Biochemist: The target is a DUF4267 domain-containing protein from Aspergillus subgenus Nidulantes.

Target sequence: MSAFNPLPAYAFGAVLLGIGAHSFLRPTKEYERFGIPRHPSPLIYVKAIRESTYGLAAIALQYQGHDDALTTVVAVTSLAGLADGFLIRAHGGPLKSKAFGHWAFFVITAGWAWWRASFS

Starting minibinder: SPEERRQQTTDNIFFLAMVIFGLMEFREIVADELKDADDDDEDDLKALIEKIDEKIEKNAEKLAENLALLQ

A model of the two together, with the target as the first chain:
Amino acid sequence: MSAFNPLPAYAFGAVLLGIGAHSFLRPTKEYERFGIPRHPSPLIYVKAIRESTYGLAAIALQYQGHDDALTTVVAVTSLAGLADGFLIRAHGGPLKSKAFGHWAFFVITAGWAWWRASFS
Amino acid sequence: SPEERRQQTTDNIFFLAMVIFGLMEFREIVADELKDADDDDEDDLKALIEKIDEKIEKNAEKLAENLALLQ
């Protein structure tokens, strides 16, 4: 049984699964949402697979009550938000303001992971 | 205890922040679908956006309440 309220972890997982689903179902539009100028490329499906499996991993770890593992996964995954923001700033062209969405995700998830770690 | 309440408030803040983030991303996806919607789907997508906006507002009010409790 987890020492934490499970709802934030399930919300985190659901967000990643939702973005993954959007990547699979609307790949061209997901480039725009993410902040990369439109290019037809199968690499969007590589991203979709990663996001979906990270979302599932977070949900599974929360369900299993593996609090320290989940904290680590969230902390490491938050770095993707930070790095993606810089990527979009550098390569987003007219969409570079989308970097702020990635950095908002980073702040929320890194802050949450740090707060969780203070209970270890 | 005061410590337990502060911990619960902080937990609520992160939950609400994640939910609001997800709702804002979903709103953007639906708004983009609306641009390409035919007449049959237009009213349904507009109704969905209105519902998303109601949920964002409600969760933002709850977030503000929890932030005030930390002060």
């Amino acid at each position: 049984m987890s020492a934490f309220n499970p709802l934030p972890a399930y919300a985190f997982g659901a967000v990643l699964l939702g973005i993954g689903a959007h990547s699979f179902l609307r790949p061209t539009k997901e480039y725009e949402r993410f902040g990369i100028p439109r290019h037809p490329s199968p690499l969007i499906y590589v991203k979709a697979i990663r996001e979906s499996t990270y979302g599932l991993a977070a949900i599974a770890l929360q369900y299993q009550g593996h609090d320290d593992a989940l904290t680590t996964v969230v902390a490491v995954t938050s770095l993707a938000g930070l790095a993606d923001g810089f990527l979009i700033r550098a390569h987003g062209g007219p969409l570079k303001s989308k970097a702020f969405g990635h950095w908002a995700f980073f702040v929320i998830t890194a802050g949450w992971a740090w707060w969780r770690a203070s209970f270890s | 205890s005061p410590e337990e309440r502060r911990q619960q408030t902080t937990d609520n803040i992160f939950f609400l922040a994640m939910v609001i983030f997800g709702l804002m991303e979903f709103r953007e996806i639906v708004a983009d679908e609306l641009k390409d919607a035919d007449d049959d789907d237009e009213d349904d997508l507009k109704a969905l956006i209105e519902k998303i906006d109601e949920k964002i507002e409600k969760n933002a009010e709850k977030l503000a309440e929890n932030l005030a409790l930390l002060q």

Structural biologist: All structures and outcomes here come from computation, not from measurement.

Biochemist: Take the binder mutant Q7D/I29V/E33N. Originally Q7 touches target F119, I29 meets target H22 and R33, and E33 forms salt bridges with target R26 and K29.

Structural biologist: Predicted binding is reduced. D7 still reaches F119, but V29 loses R33 and N33 only grazes K29. Giving up reach and charge beside this basic patch may be the cost.

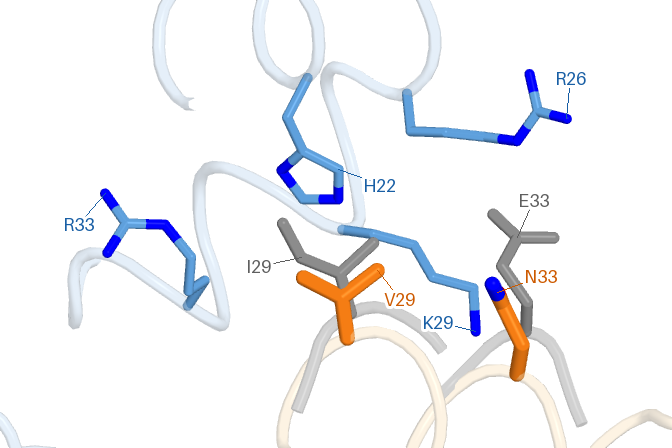
I29V and E33N near target H22, R26, K29 and R33, with old side chains gray, new ones orange and target residues blue. Only one of the repeated predictions is pictured each time, with dashes for its possible hydrogen bonds; a bond that most other predictions lack is treated as absent in the text.

Biochemist: What about F15E/F21M/D36R? F15 lies against target L7, P8 and A11, F21 against V15, F105 and I108, and D36 pairs with K29.

Structural biologist: That is expected to hurt badly. E15 loses A11, M21 keeps only F105, and R36 puts positive charge beside target K29. Lost nonpolar contact and repulsion could both contribute.

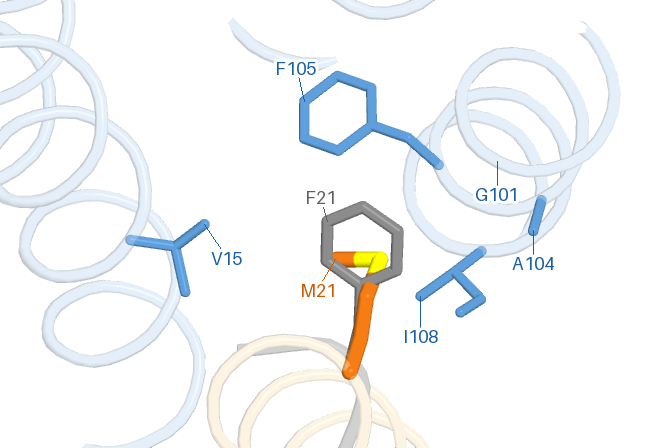
F21M near target V15, F105 and I108.

Biochemist: And F15M/A17W/M18W? F15 covers the target's L7 patch, A17 touches its I108, and M18 its A11, F12, V15 and F105.

Structural biologist: We expect a much weaker binder. M15 loses A11, W17 stays on I108, and W18 trades V15 for T109 and W112. Contacts with target R26, K29 and R33 also suffer, so the added bulk may unseat the helix.

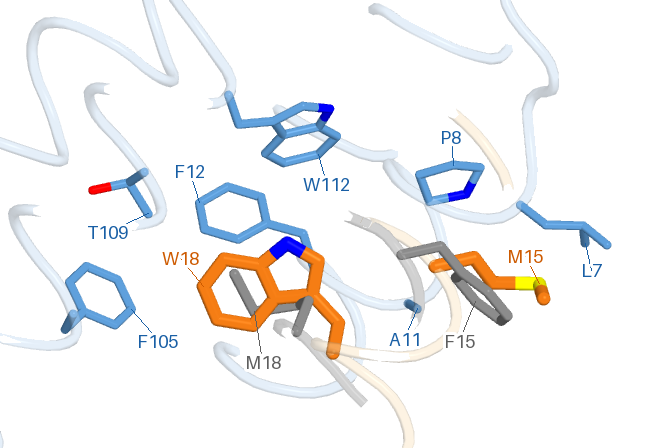
M18W and F15M near target P8, A11, F12 and W112.

Biochemist: In D11H/F14Q/E33W, the old D11 touches target N5 and W115, F14 rests on G111, W112 and W115, and E33 pairs with R26 and K29.

Structural biologist: Predicted binding is sharply reduced, and the binder cannot be placed reliably. Removing an aromatic ring from the target's tryptophans is one plausible cause.

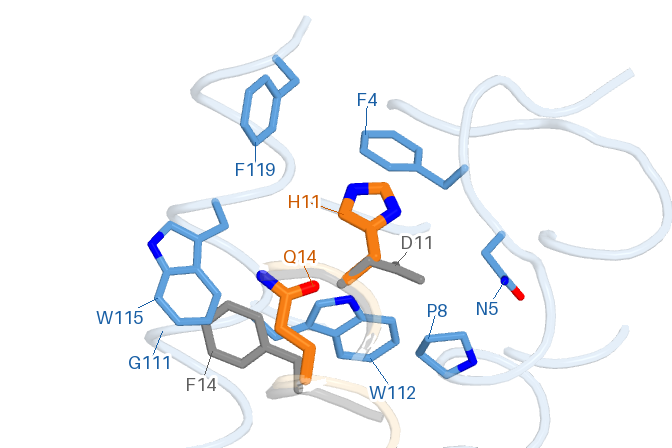
F14Q and D11H near target N5, W112 and W115.

Biochemist: How does D11M/V19M fare? D11 sits by target N5 and W115, while V19 just brushes A11.

Structural biologist: Predicted binding is essentially unchanged. M11 adds target P8 and M19 settles against A11, apparently without benefit. We keep the starting sequence as the working design.

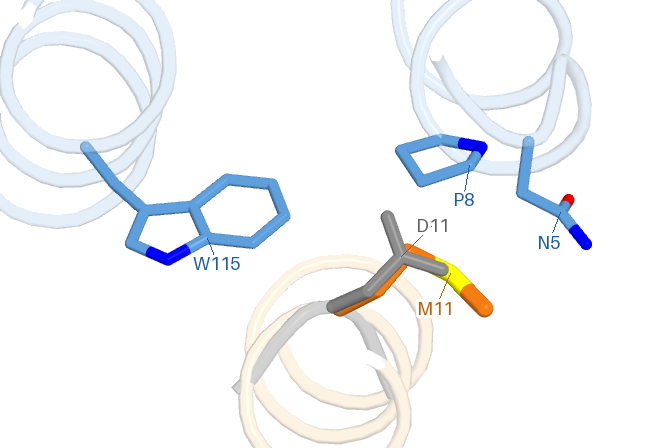
D11M near target N5, P8 and W115.

Biochemist: Consider T10I/M18I/E25V. T10 touches target W115, M18 lies among A11, F12, V15 and F105, and E25 forms a salt bridge with R33.

Structural biologist: This is predicted to improve binding, and all three edits enter the working design. I10 stays on W115, I18 meets P8, A11, F12 and W112, and V25 touches I19 and R33. Binder E28 now also lies against R33. Branched hydrophobic side chains probably suit this largely nonpolar face, though no single edit can take the credit.

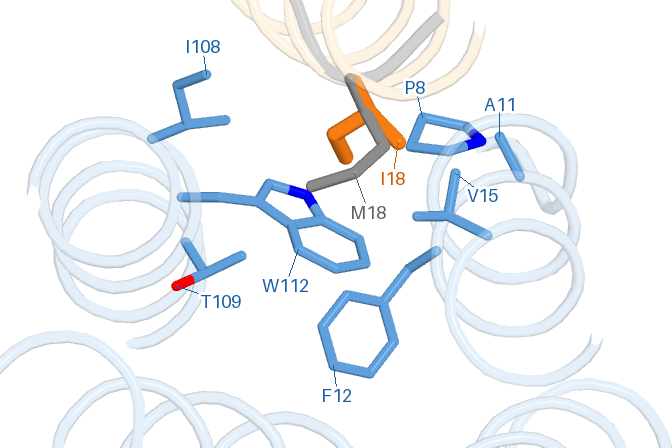
M18I near target P8, A11, F12 and W112.

Biochemist: From there, what does I10V/E28W/I29L do? I10 touches target W115, E28 pairs with R33 and K98, and I29 meets H22 and R33.

Structural biologist: It is expected to hurt. V10 and L29 keep the same partners, while W28 lies against target E32 and R33 without the salt bridges. Losing that acid seems a likely cause.

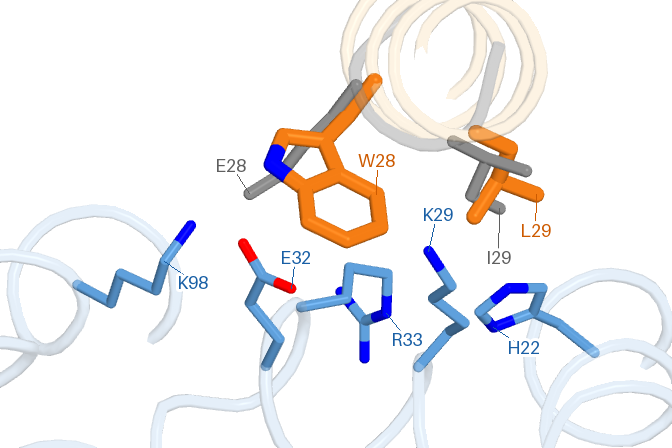
E28W and I29L near target H22, R33 and K98.

Biochemist: And F14Y/I18V? F14 rests on target G111, W112 and W115, and I18 on P8, A11, F12 and W112.

Structural biologist: Predicted binding is reduced. Y14 keeps its partners and adds a hydrogen bond to the G111 backbone, but V18 loses P8 and W112. Valine may be too short, although the hydroxyl could also carry a cost.

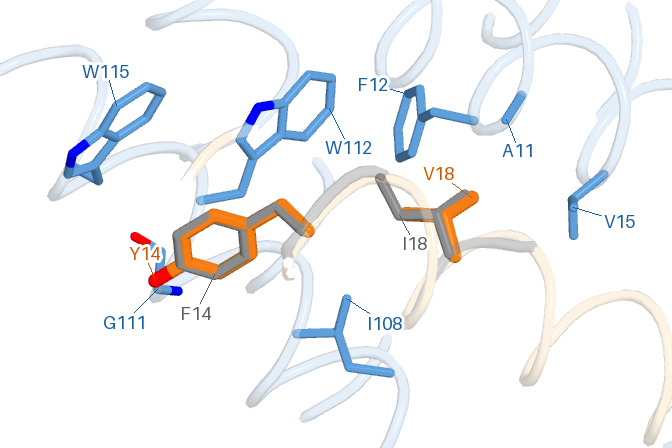
I18V and F14Y near target A11, F12, G111 and W112.

Biochemist: F14S/D32Q/D36Y replaces the ring beside the target's tryptophans and two aspartates that pair with its K29.

Structural biologist: That is predicted to impair binding severely. The binder adopts another pose, with Q32 against target W115 and F119, and neither S14 nor Y36 in lasting contact. Presumably too little remains to hold the original position.

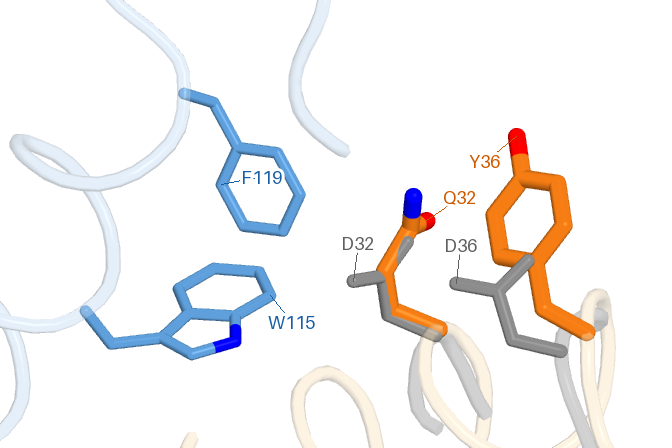
D32Q and D36Y with target W115 and F119, the old binder laid onto the new pose.

Biochemist: What of F14R/V25A? F14 lies against those same tryptophans, and V25 against target I19 and R33.

Structural biologist: We expect a far weaker binder, and no dependable pose emerges. Arginine brings charge to a nonpolar site, and alanine offers less surface; either might matter.

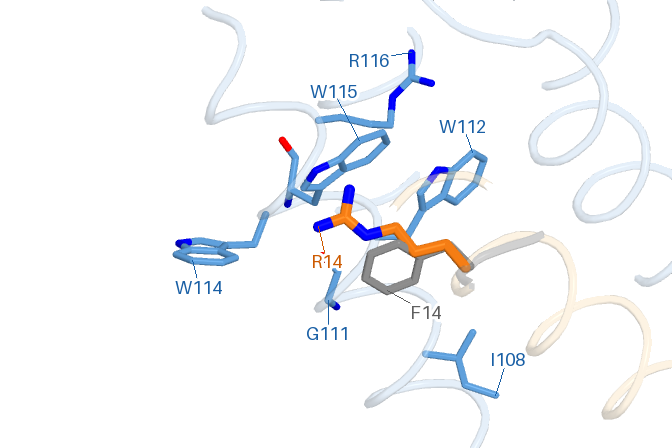
F14R near target W112, W115 and R116, the variant laid onto the earlier design's pose.

Biochemist: Then D11S/F21Y? D11 hydrogen-bonds to target N5 and touches W115, while F21 sits among V15, F105 and I108.

Structural biologist: Predicted binding is improved, and both edits join the working design. S11 keeps only W115. Y21 retains the ring contacts and hydrogen-bonds to the target's G101 backbone, while binder Q7 gains a hydrogen bond to W115. These new bonds may help, as may removing a charge beside the tryptophan.

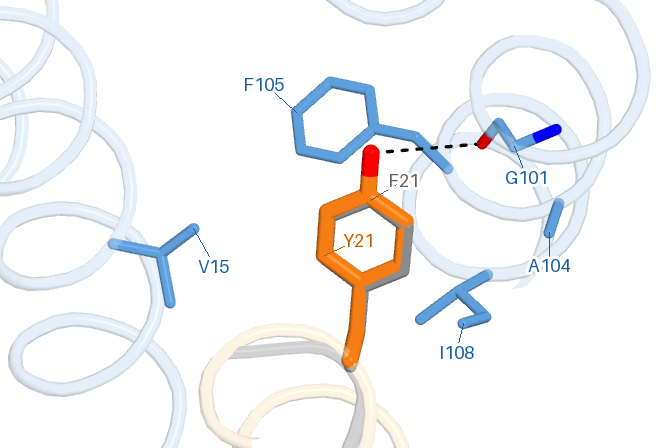
F21Y near target V15, G101, F105 and I108.

Biochemist: How about A17K/Y21W/D32S? A17 touches target I108, Y21 occupies the site by G101 and F105, and D32 pairs with K29.

Structural biologist: It is expected to hurt greatly, and the binder's position becomes uncertain. Lysine and tryptophan might crowd the surface around target I108.

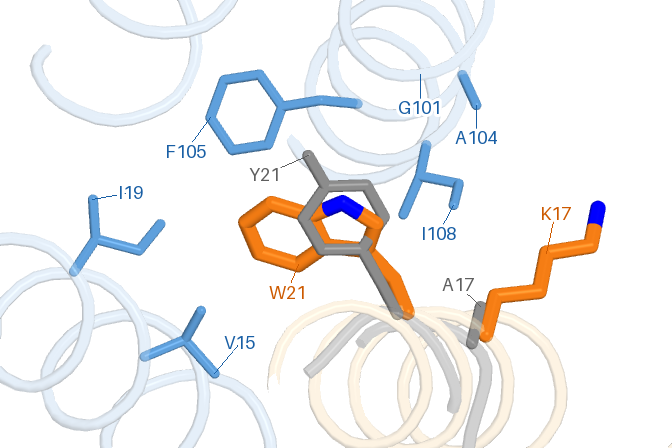
Y21W and A17K near target V15, F105 and I108.

Biochemist: In Q7N/L16Y/K46R, the old Q7 hydrogen-bonds to target W115 and touches F119; L16 and K46 have no regular partner.

Structural biologist: Predicted binding stays about level, so nothing is carried forward. N7 touches both rings, and Y16 and R46 remain unengaged. The hydrogen bonds from binder positions 7 and 21 disappear, suggesting neither is essential.

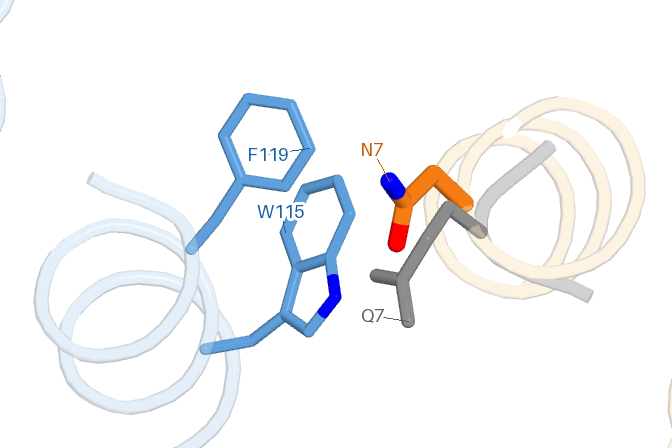
Q7N near target W115 and F119.

Biochemist: And S11L/Y21W/D32Y? S11 touches target W115, Y21 lies by G101 and F105, and D32 pairs with K29.

Structural biologist: Predicted binding is greatly reduced, with no trustworthy placement. Tryptophan at 21 is again suspect, perhaps for its size, but both mutants carrying it also replace D32.

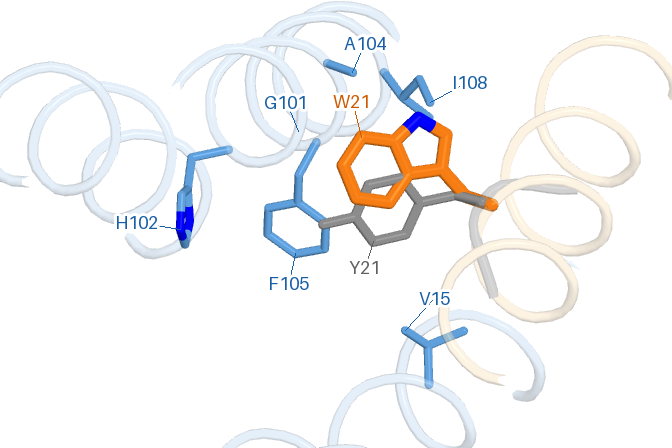
Y21W near target G101, F105 and I108, the variant laid onto the earlier design's pose.

Biochemist: Y21F/D32Q removes the hydroxyl that bonds to target G101 and the charge that pairs with target K29. What follows?

Structural biologist: Predicted binding is practically unchanged, and the working design stands. F21 keeps the ring contacts, Q32 hydrogen-bonds with K29, and binder K35 gains a salt bridge to target E32. The hydroxyl and charge look dispensable, unless gains offset losses.

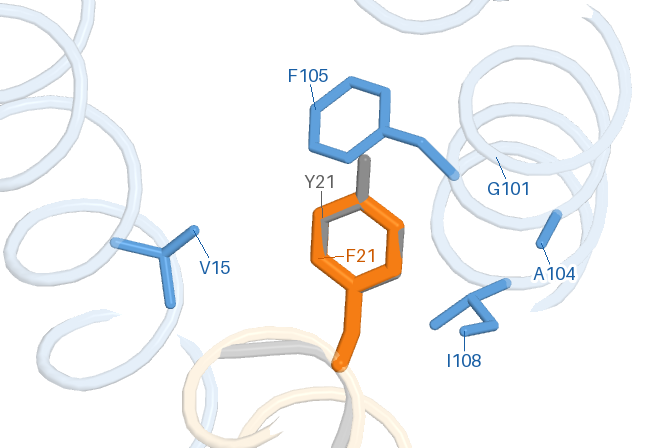
Y21F near target V15, G101, F105 and I108.

Biochemist: What about S11D/I18M, which restores two starting residues? S11 touches target W115, and I18 meets P8, A11, F12 and W112.

Structural biologist: It is predicted to impair binding. D11 bonds to N5 but leaves W115, M18 trades P8 and W112 for V15, and binder Q7 loses its hydrogen bond. Serine, isoleucine or both evidently fit better, perhaps by engaging the tryptophans.

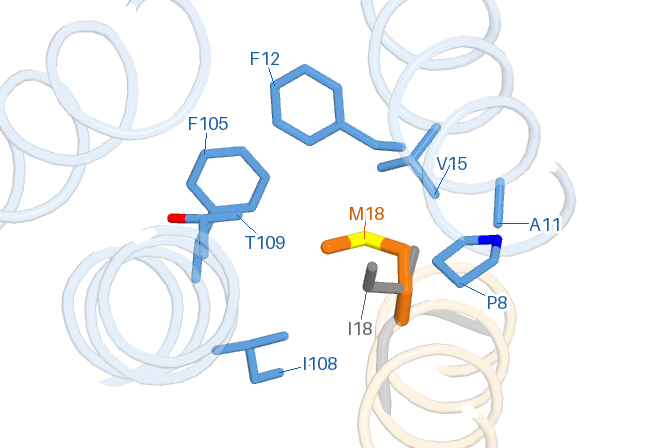
I18M near target P8, A11, F12 and V15.

Biochemist: And F14W/K35E? F14 rests on target G111, W112 and W115, while K35 only skims target E32.

Structural biologist: Predicted binding hardly moves, so neither edit is kept. W14 holds the same partners and adds I108, while E35 has no steady partner. This site seems to have room for a larger aromatic ring.

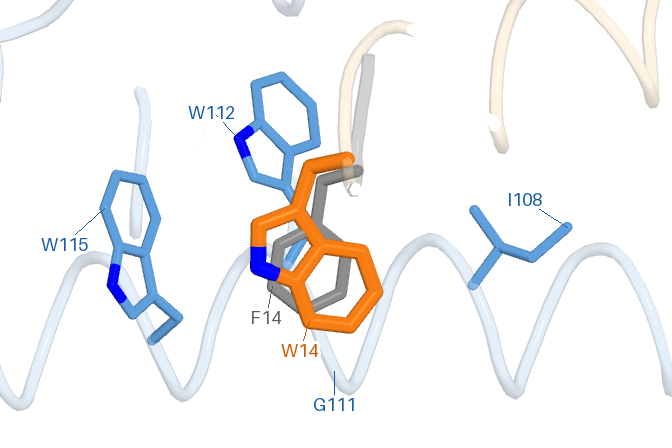
F14W near target I108, G111, W112 and W115.

Biochemist: Take I18E/Y21F/E33Q. I18 sits between target F12 and W112, Y21 by G101 and F105, and E33 pairs with R26 and touches K29.

Structural biologist: We expect a weaker binder. The pose shifts: F21 takes over the site that I18 filled, E18 touches only target V15, and Q33 loses contact. The nonpolar site probably rejects glutamate's charge.

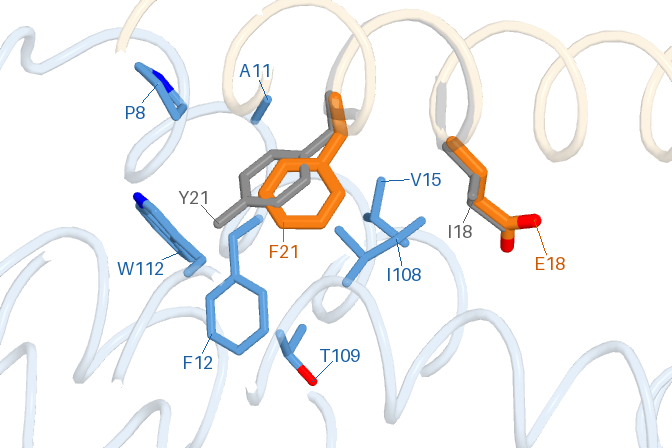
Y21F and I18E near target P8, F12, V15 and W112, the old binder laid onto the new pose.

Biochemist: Which design comes out best overall?

Structural biologist: The one carrying T10I/D11S/M18I/F21Y/E25V. It is expected to be a much stronger binder than the start, and its interface is modelled with confidence.

Final sequence: SPEERRQQTISNIFFLAIVIYGLMVFREIVADELKDADDDDEDDLKALIEKIDEKIEKNAEKLAENLALLQ

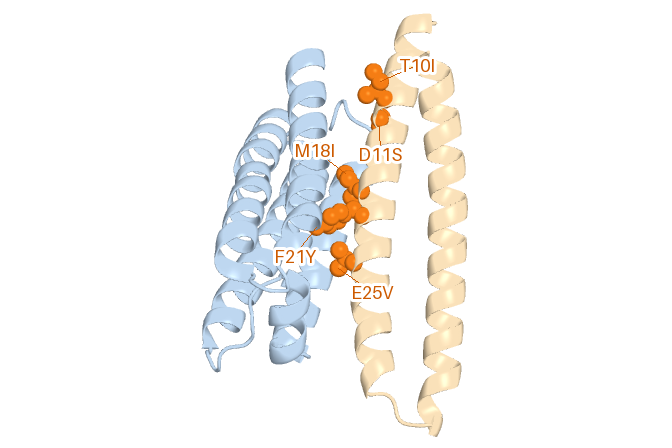
The final complex, with the target pale blue, the binder pale orange and side chains that differ from the start as orange spheres.

Biochemist: So what does this target want from a binder?

Structural biologist: The predictions favor a helix with a hydrophobic stripe leading to an acidic end. Binder position 14 suits phenylalanine or tryptophan against target W112 and W115, position 18 isoleucine between F12 and W112, and position 21 tyrosine or phenylalanine against V15, F105 and I108. Around them, the favored design has I10 and S11 at target W115, F15 at L7 and P8, a small A17 at I108, V25 at I19, and I29 at H22. Acids at binder 28, 33 and 36 complement the target's R26, K29, R33 and K98, while glutamine seems tolerated at 32.

The predictions disfavor charged or small polar residues at 14, 15 and 18, bulk at 17, tryptophan at 18 or 21, and positive charge facing target K29. Because the edits came in groups, each preference is an inference, and extra contacts alone do not guarantee better predicted binding.